# A minibinder against a halobacterial ester cyclase

The target was an ester cyclase from Halobacteria, possibly a single domain of the protein.

Target sequence: MAVATTNTDEYCNRYVEGWDDHDPEAVMAAFAPGGTVTAPPFDEPRTGTEIGKWVVETVRGFPDVHFGDHDLLSTDVEGVFVLEWTLHGTHTGPFNGLPSTGNTVELEGVDVFTVSEDGIESLRVYFDQSSMAEQLGLTFPAIVGQLPTLARGAIRNIL

Starting binder sequence: HSSSDYSEEEREILKEAFRDALEFAAAVRKAGDGPGNGYFPRIIFRQFLRRMSLEDIQEVLDKNPDLLDDEFREEIARELEEVRQ

All structures and binding outcomes here came from computational prediction, and none was measured.

## The connecting loop and the second helix

The first mutant combined Gly32→Asn and Gly36→Glu in the binder's loop, and ranked about level with the starting design, which remained the baseline. Position 32 had no lasting contact with the target in either form. Gly36 had made a backbone hydrogen bond with the target's Pro41, whereas Glu36 only grazed the target's Asp43, so the new side chain had found no firm partner.

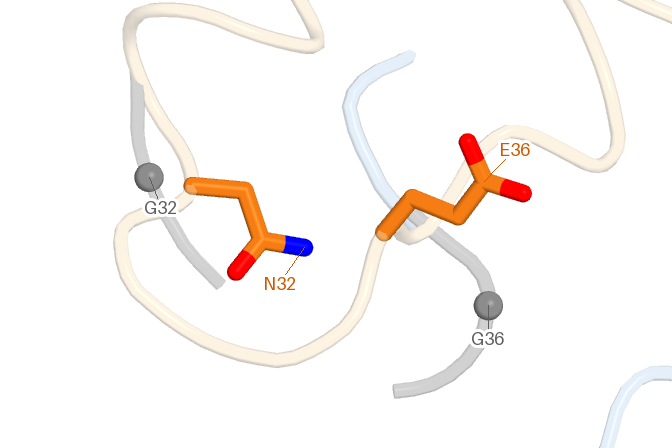
Gly36→Glu and Gly32→Asn, with the old binder overlaid on the new pose and no target residue near enough to draw; close-ups show old side chains in gray, new ones in orange and target residues in blue. Dashes in these pictures mark polar contacts in a single prediction; the text follows the consensus of the predictions, so the two can differ.

Ala17→Tyr in the first helix, together with Gln47→Arg in the second, was predicted to bind far worse. Ala17 had rested against the target's Val144. Gln47 had lain against the target's Thr139 and Phe140 while hydrogen bonding to the backbone of Leu138 and Phe140. The mutant could not be placed reliably on the target, and either larger side chain might have caused crowding.

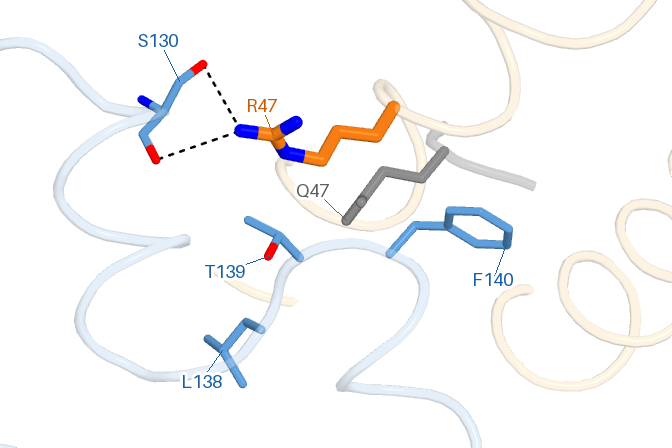
Gln47→Arg with target residues Ser130, Leu138, Thr139 and Phe140.

A mutant carrying Ala21→Ser and Gln47→Tyr underperformed by a wide margin in silico. Ser21 kept the alanine's contact with the target's Leu147. Tyr47 still touched the target's Phe140 but made neither of the glutamine's hydrogen bonds, and the binder's Phe48 and Arg51 both lost hold of Phe140. The bulky ring may have disturbed this end of the second helix.

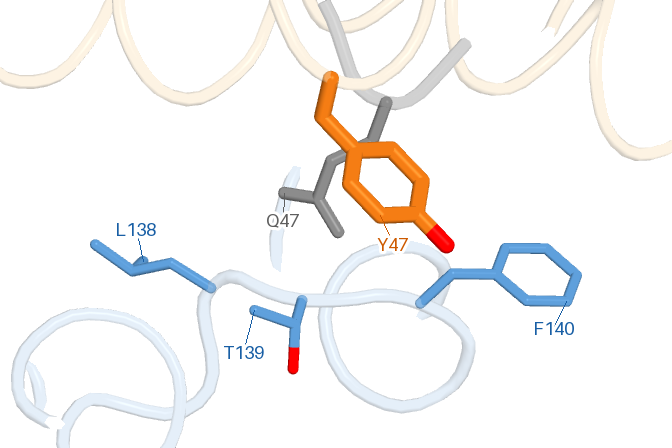
Gln47→Tyr beside the target's Leu138, Thr139 and Phe140.

The pairing of Pro35→Trp with Gln47→Asn was computed to be strongly unfavorable. Pro35, in the loop, had met the target's Arg46, but tryptophan found no stable contact. Asn47 only brushed the target's Phe140. Asparagine has the same amide as glutamine on a chain one carbon shorter, which suggested that it could not reach the target's backbone.

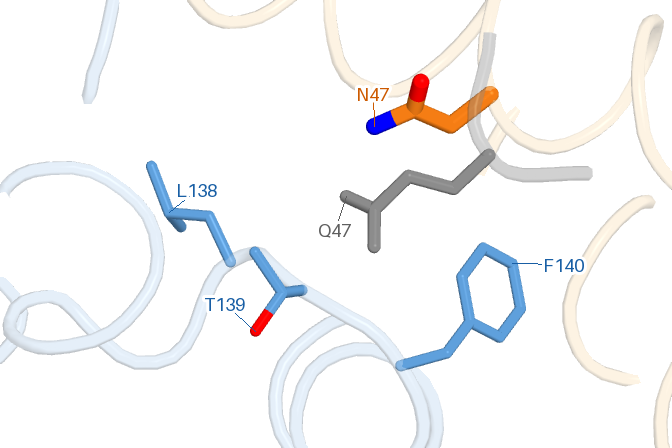
Gln47→Asn near the target's Leu138, Thr139 and Phe140.

With Gly36→His and Tyr39→Val, the binder ranked worse than the baseline. His36 gained contacts, lying against the target's Pro41, Phe42 and Asn96 and hydrogen bonding to Arg46 and the Pro41 backbone. In the second helix, however, Tyr39 had spanned the target's Pro40, Pro41, Gln129 and Met132, with a hydrogen bond to Gln129, and valine reached only Pro41. Losing the long ring and its hydroxyl plausibly outweighed the gain in the loop.

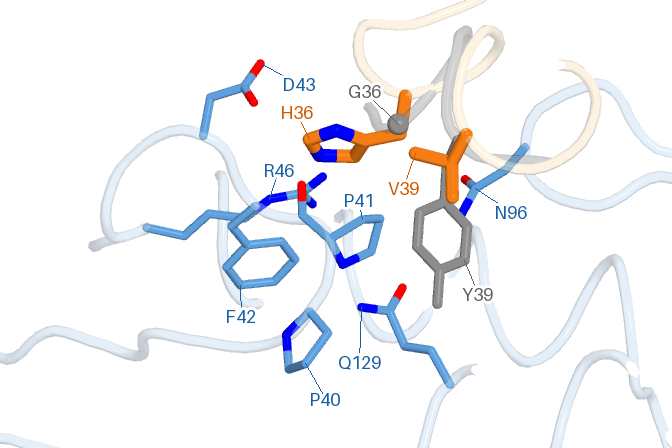
Gly36→His and Tyr39→Val among target residues including Pro41, Phe42, Arg46, Asn96 and Gln129.

Lys30→Arg with Ile44→Thr was predicted to bind worse. Neither side chain at position 30, in the first helix, engaged the target consistently. Thr44 touched the target's Leu138 and Ile143 as isoleucine had, but the binder's Gln47 lost its hydrogen bond to Leu138. A smaller residue bearing a hydroxyl was probably a poorer match for these hydrophobic neighbors.

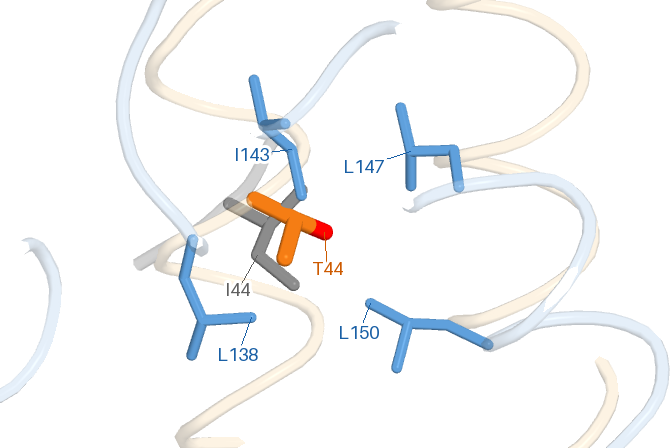
Ile44→Thr with the target's Leu138, Ile143, Leu147 and Leu150.

## The hydrophobic faces of the two helices

The replacements Phe24→Ile and Arg51→Gln together ranked far worse. From the first helix, Phe24 had bridged the target's loop residues Leu98 and Pro99 and its helical residues Leu150, Ala151 and Ala154. Arg51, in the second helix, had leaned on the target's Phe140. No dependable model of the complex emerged, perhaps because isoleucine could not fill the space of a flat ring, although the loss of arginine may also have mattered.

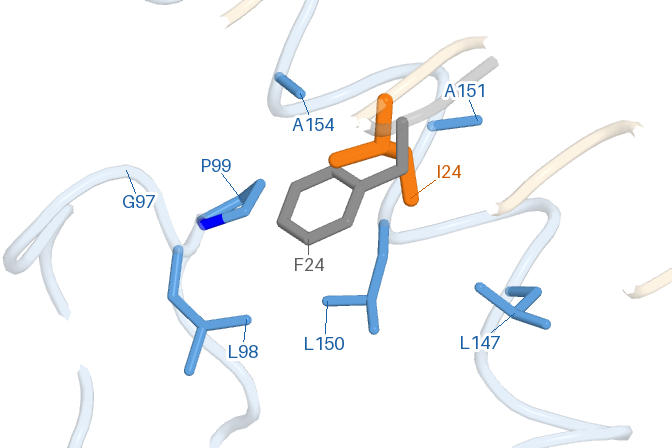
Phe24→Ile among target residues including Leu98, Pro99, Leu150, Ala151 and Ala154.

Phe40→Val combined with Phe48→His underperformed severely in silico. In the second helix, Phe40 had occupied a largely hydrophobic site formed by the target's Phe95, Asn96, Leu98, Met132, Leu136 and Leu138, while Phe48 had covered the target's Phe140 and Leu147. The mutant's placement was uncertain. Valine would be expected to leave much of the first site empty, and histidine would bring polarity to the second.

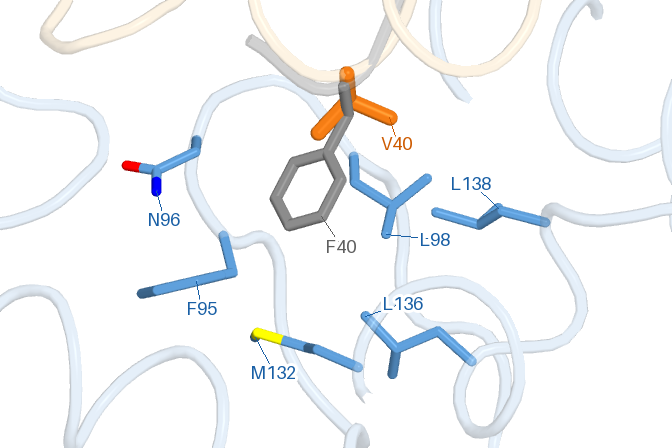
Phe40→Val with the target's Phe95, Asn96, Leu98, Met132, Leu136 and Leu138.

A mutant with Asp20→Tyr, Asn37→Ala, Leu49→Phe and Asp69→Glu was predicted to bind better, and became the baseline with all four replacements. In the first helix, Asp20 had placed a charge against the target's Leu147, whereas Tyr20 laid a ring over both Leu147 and Pro148. The binder's Ile44 also reached Leu147. Position 37 still only skimmed the target's Asn96, and positions 49 and 69 had no lasting contact.

Better coverage of a hydrophobic surface was the likeliest explanation, though the tyrosine was never tested alone. The gain came even though the binder's Gln47 lost both hydrogen bonds to the target's backbone, so those bonds could not be the whole story at that position.

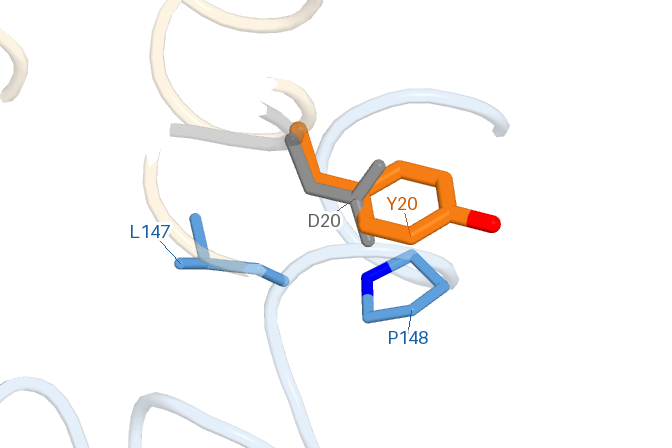
Asp20→Tyr beside the target's Leu147 and Pro148.

On this baseline, Ala27→Val with Ile44→Leu was computed to be highly unfavorable. Val27, in the first helix, kept the alanine's contacts with the target's Ala154 and Ile155 and added Ile158, which the binder's Lys30 no longer touched. Leu44 retained the target's Ile143 but exchanged Leu147 for Leu138. These modest shifts did not explain so large a decline.

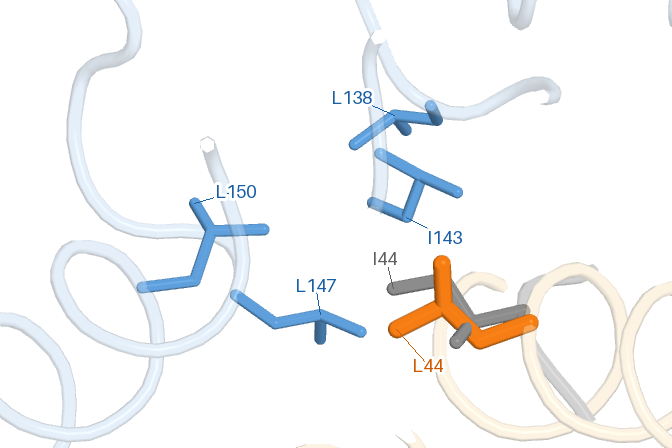
Ile44→Leu with the target's Leu138, Ile143, Leu147 and Leu150.

Ala27→Ile and Gly36→Trp gave a mutant that ranked worse. Like valine, Ile27 reached the target's Ile158 while the binder's Lys30 lost it. Trp36 spread over the target's Pro41, Phe42, Phe95 and Asn96, where glycine had made only faint contact. The extra contacts did not account for the result, though crowding at position 27 or the loss of a flexible loop glycine might have contributed.

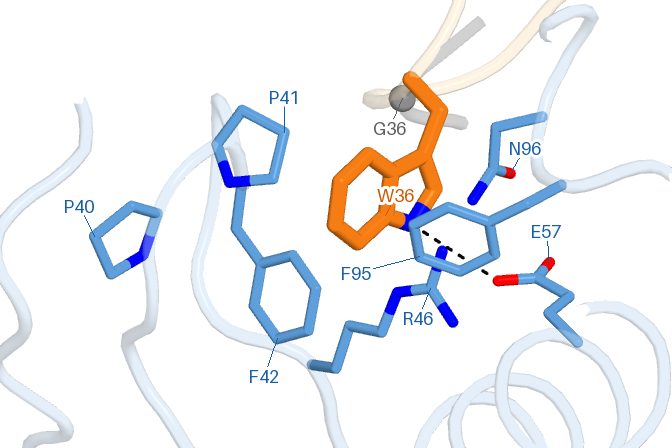
Gly36→Trp among target residues including Pro41, Phe42, Phe95 and Asn96.

The set Glu23→Lys, Phe24→Tyr, Phe40→Arg and Arg51→Lys was predicted to bind much worse, and the model could not settle on a position for the binder. Glu23 had merely grazed the target's Ala151, and Arg51 had touched the target's Phe140. The phenylalanine replacements seemed the more likely causes, since they would introduce a hydroxyl near the target's Leu98 and Leu150 and a positive charge among its Phe95, Met132 and Leu136.

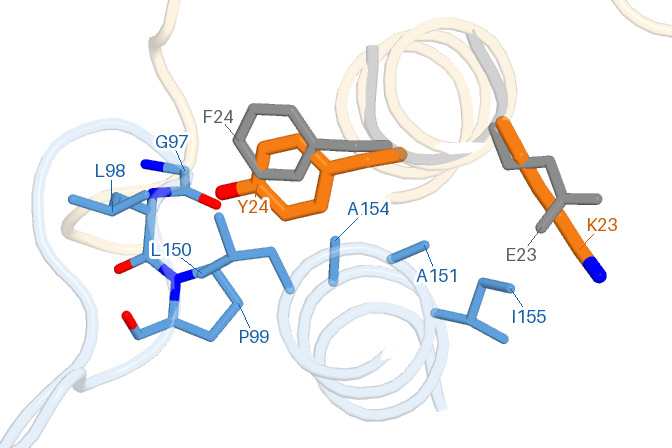
Phe24→Tyr and Glu23→Lys, overlaid on the earlier design's pose, with target residues including Leu98, Pro99, Leu150, Ala151 and Ala154.

## The loop and its flanking helices

Gly36→Glu paired with Phe48→Leu outperformed the baseline in silico, and both replacements were carried forward. Where glycine had hardly met the target, Glu36 lay along the target's Pro41 and Phe42 and formed a salt bridge with its Arg46. Leu48 gave up the target's Phe140 and only brushed Leu147, while the binder's Gln47 regained a hydrogen bond to the Phe140 backbone.

The salt bridge was a plausible source of the gain. Yet the same glutamate had formed no such bridge in the first mutant, which showed no improvement, so any benefit apparently depended on the surrounding sequence.

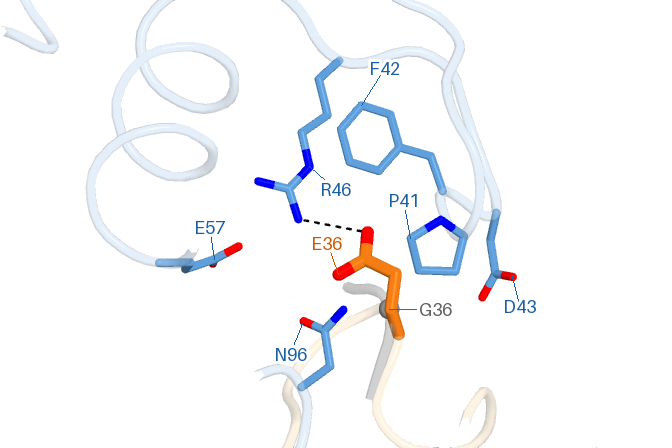
Gly36→Glu with target residues including Pro41, Phe42, Asp43 and Arg46.

Against the new baseline, a mutant bearing Ala21→Pro, Phe24→Thr, Lys30→Trp and Phe40→Asn ranked far worse and yielded no trustworthy complex. Ala21 had touched the target's Leu147, and Lys30 its Ile158. Proline could have distorted the first helix, while small polar residues at positions 24 and 40 would have removed both rings flanking the target's Leu98. No single cause could be separated out.

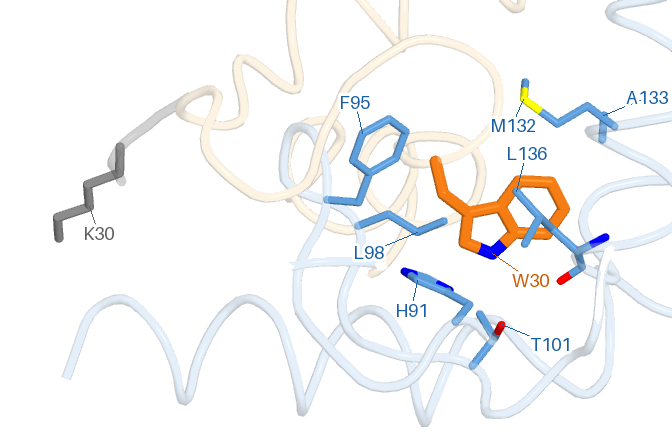
Lys30→Trp, overlaid on the earlier design's pose, with target residues including His91, Phe95, Leu98, Met132 and Leu136.

Together, Ala27→Leu, Lys30→Tyr, Tyr39→His and Phe40→Asp were computed to be very unfavorable, again leaving the binding geometry unresolved. The first two enlarged side chains that had faced the target's Ala154, Ile155 and Ile158. His39 might have fallen short of the target's Gln129, and Asp40 would have put a carboxylate in the hydrophobic site around the target's Leu136. Burying an unpaired charge is generally costly, making that replacement a leading suspect.

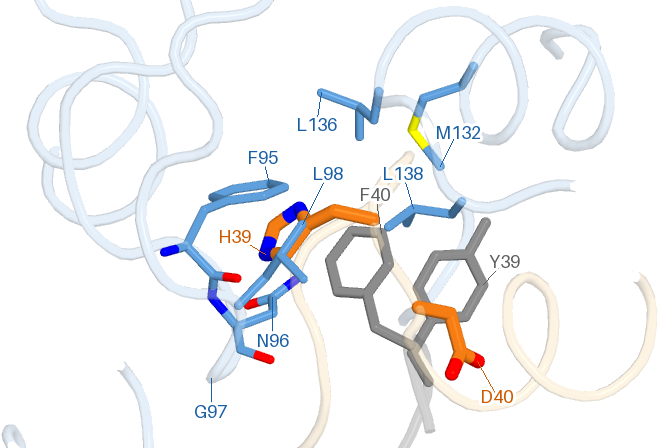
Tyr39→His and Phe40→Asp, overlaid on the earlier design's pose, with target residues including Phe95, Leu98, Met132, Leu136 and Leu138.

Ala37→Thr with Gln47→His was predicted to bind far worse. Thr37, early in the second helix, grazed the target's Asn96 just as alanine had. His47 stayed against the target's Thr139 but lost the hydrogen bond to the Phe140 backbone, and a new salt bridge between the binder's Arg42 and the target's Asp43 did not rescue the mutant. Taken with the earlier replacements, this suggested that glutamine's length and shape suited the site.

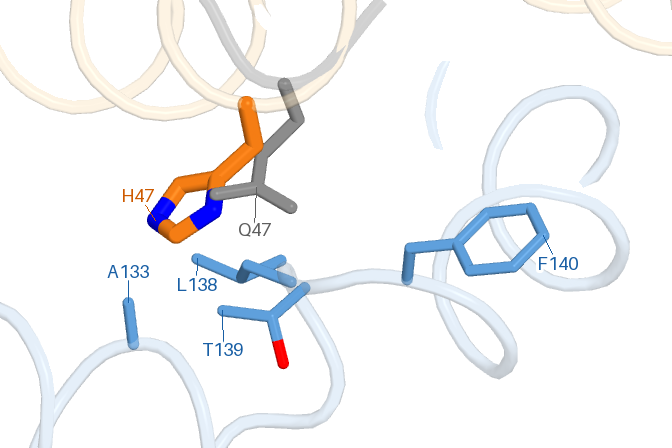
Gln47→His with the target's Ala133, Leu138, Thr139 and Phe140.

The mutant with Glu36→Gln and Arg51→Leu underperformed in silico. Gln36 kept the target's Pro41 but exchanged Phe42 for Asn96, and the salt bridge to the target's Arg46 became a hydrogen bond. Leu51 touched the target's Phe140 as arginine had. The result was consistent with a role for the negative charge at position 36, although leucine may also have been a poorer partner for the aromatic ring.

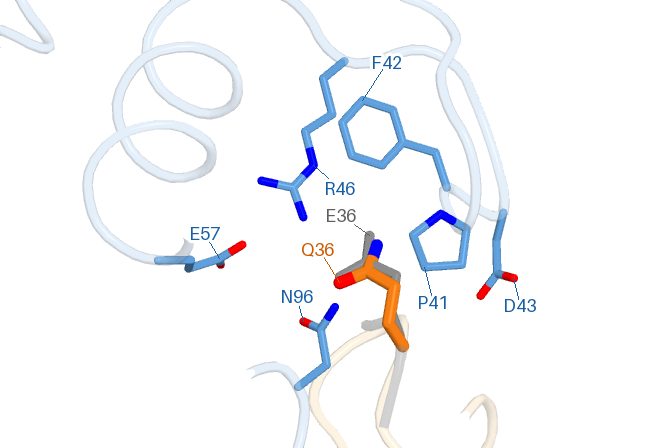
Glu36→Gln with target residues including Pro41, Phe42, Arg46 and Asn96.

Asp33→Leu and Ile43→Met left the ranking essentially unchanged, and the baseline was retained. In the loop, Leu33 just reached the target's Gly97, where aspartate had made no lasting contact. In the second helix, Met43 kept the isoleucine's contact with the target's Ala133 and added Leu138. These positions appeared tolerant, but the added contacts brought no predicted benefit.

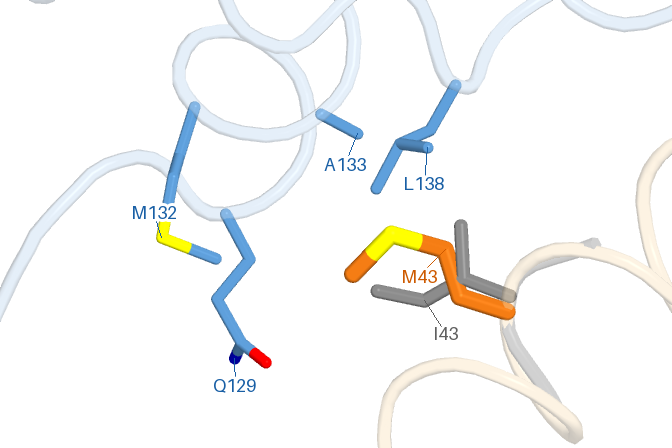
Ile43→Met with the target's Gln129, Met132, Ala133 and Leu138.

## The interface as a whole

The best design carried Asp20→Tyr, Gly36→Glu, Asn37→Ala, Phe48→Leu, Leu49→Phe and Asp69→Glu. It was predicted to bind better than the starting design, and its interface was modelled with confidence.

Final binder sequence: HSSSDYSEEEREILKEAFRYALEFAAAVRKAGDGPEAGYFPRIIFRQLFRRMSLEDIQEVLDKNPDLLEDEFREEIARELEEVRQ

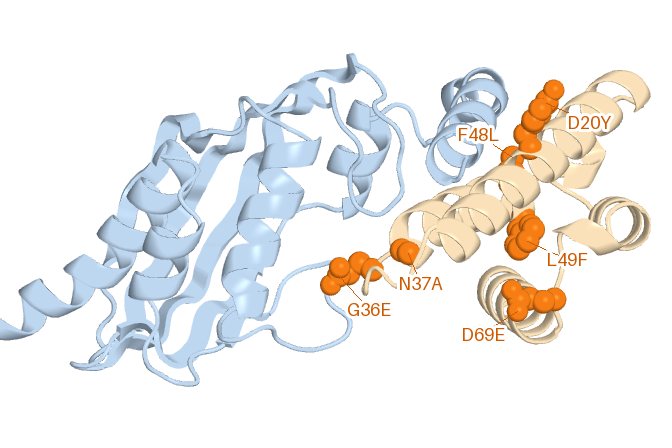
The final complex, with the target in pale blue, the binder in pale orange and the side chains that differ from the start as orange spheres.

Because every mutant combined replacements, the preferences at single positions remained inferences. The predictions favored a hydrophobic core built on the binder's Phe24, between the target's Leu98 and the helix bearing Leu150 and Ala154, and Phe40, among the target's Phe95, Met132, Leu136 and Leu138. Every mutant that changed either ring ranked far worse. Around this core, they favored an aromatic Tyr20 over the target's Leu147 and Pro148, a branched Ile44 against its Ile143 and Leu147, and small alanines at binder positions 17, 21 and 27. Position 48 did not need a ring.

Among polar contacts, the predictions favored the binder's Tyr39 reaching the target's Gln129, Gln47 beside the target's Phe140 backbone, and an acidic residue at position 36 where it could pair with the target's Arg46. Arg51 stayed against the target's Phe140. The changes to avoid, on this computed evidence, were smaller, polar or charged side chains at binder positions 24 and 40, shortening Tyr39, replacing Gln47 or Ile44, and adding bulk at position 27 simply to gain contacts.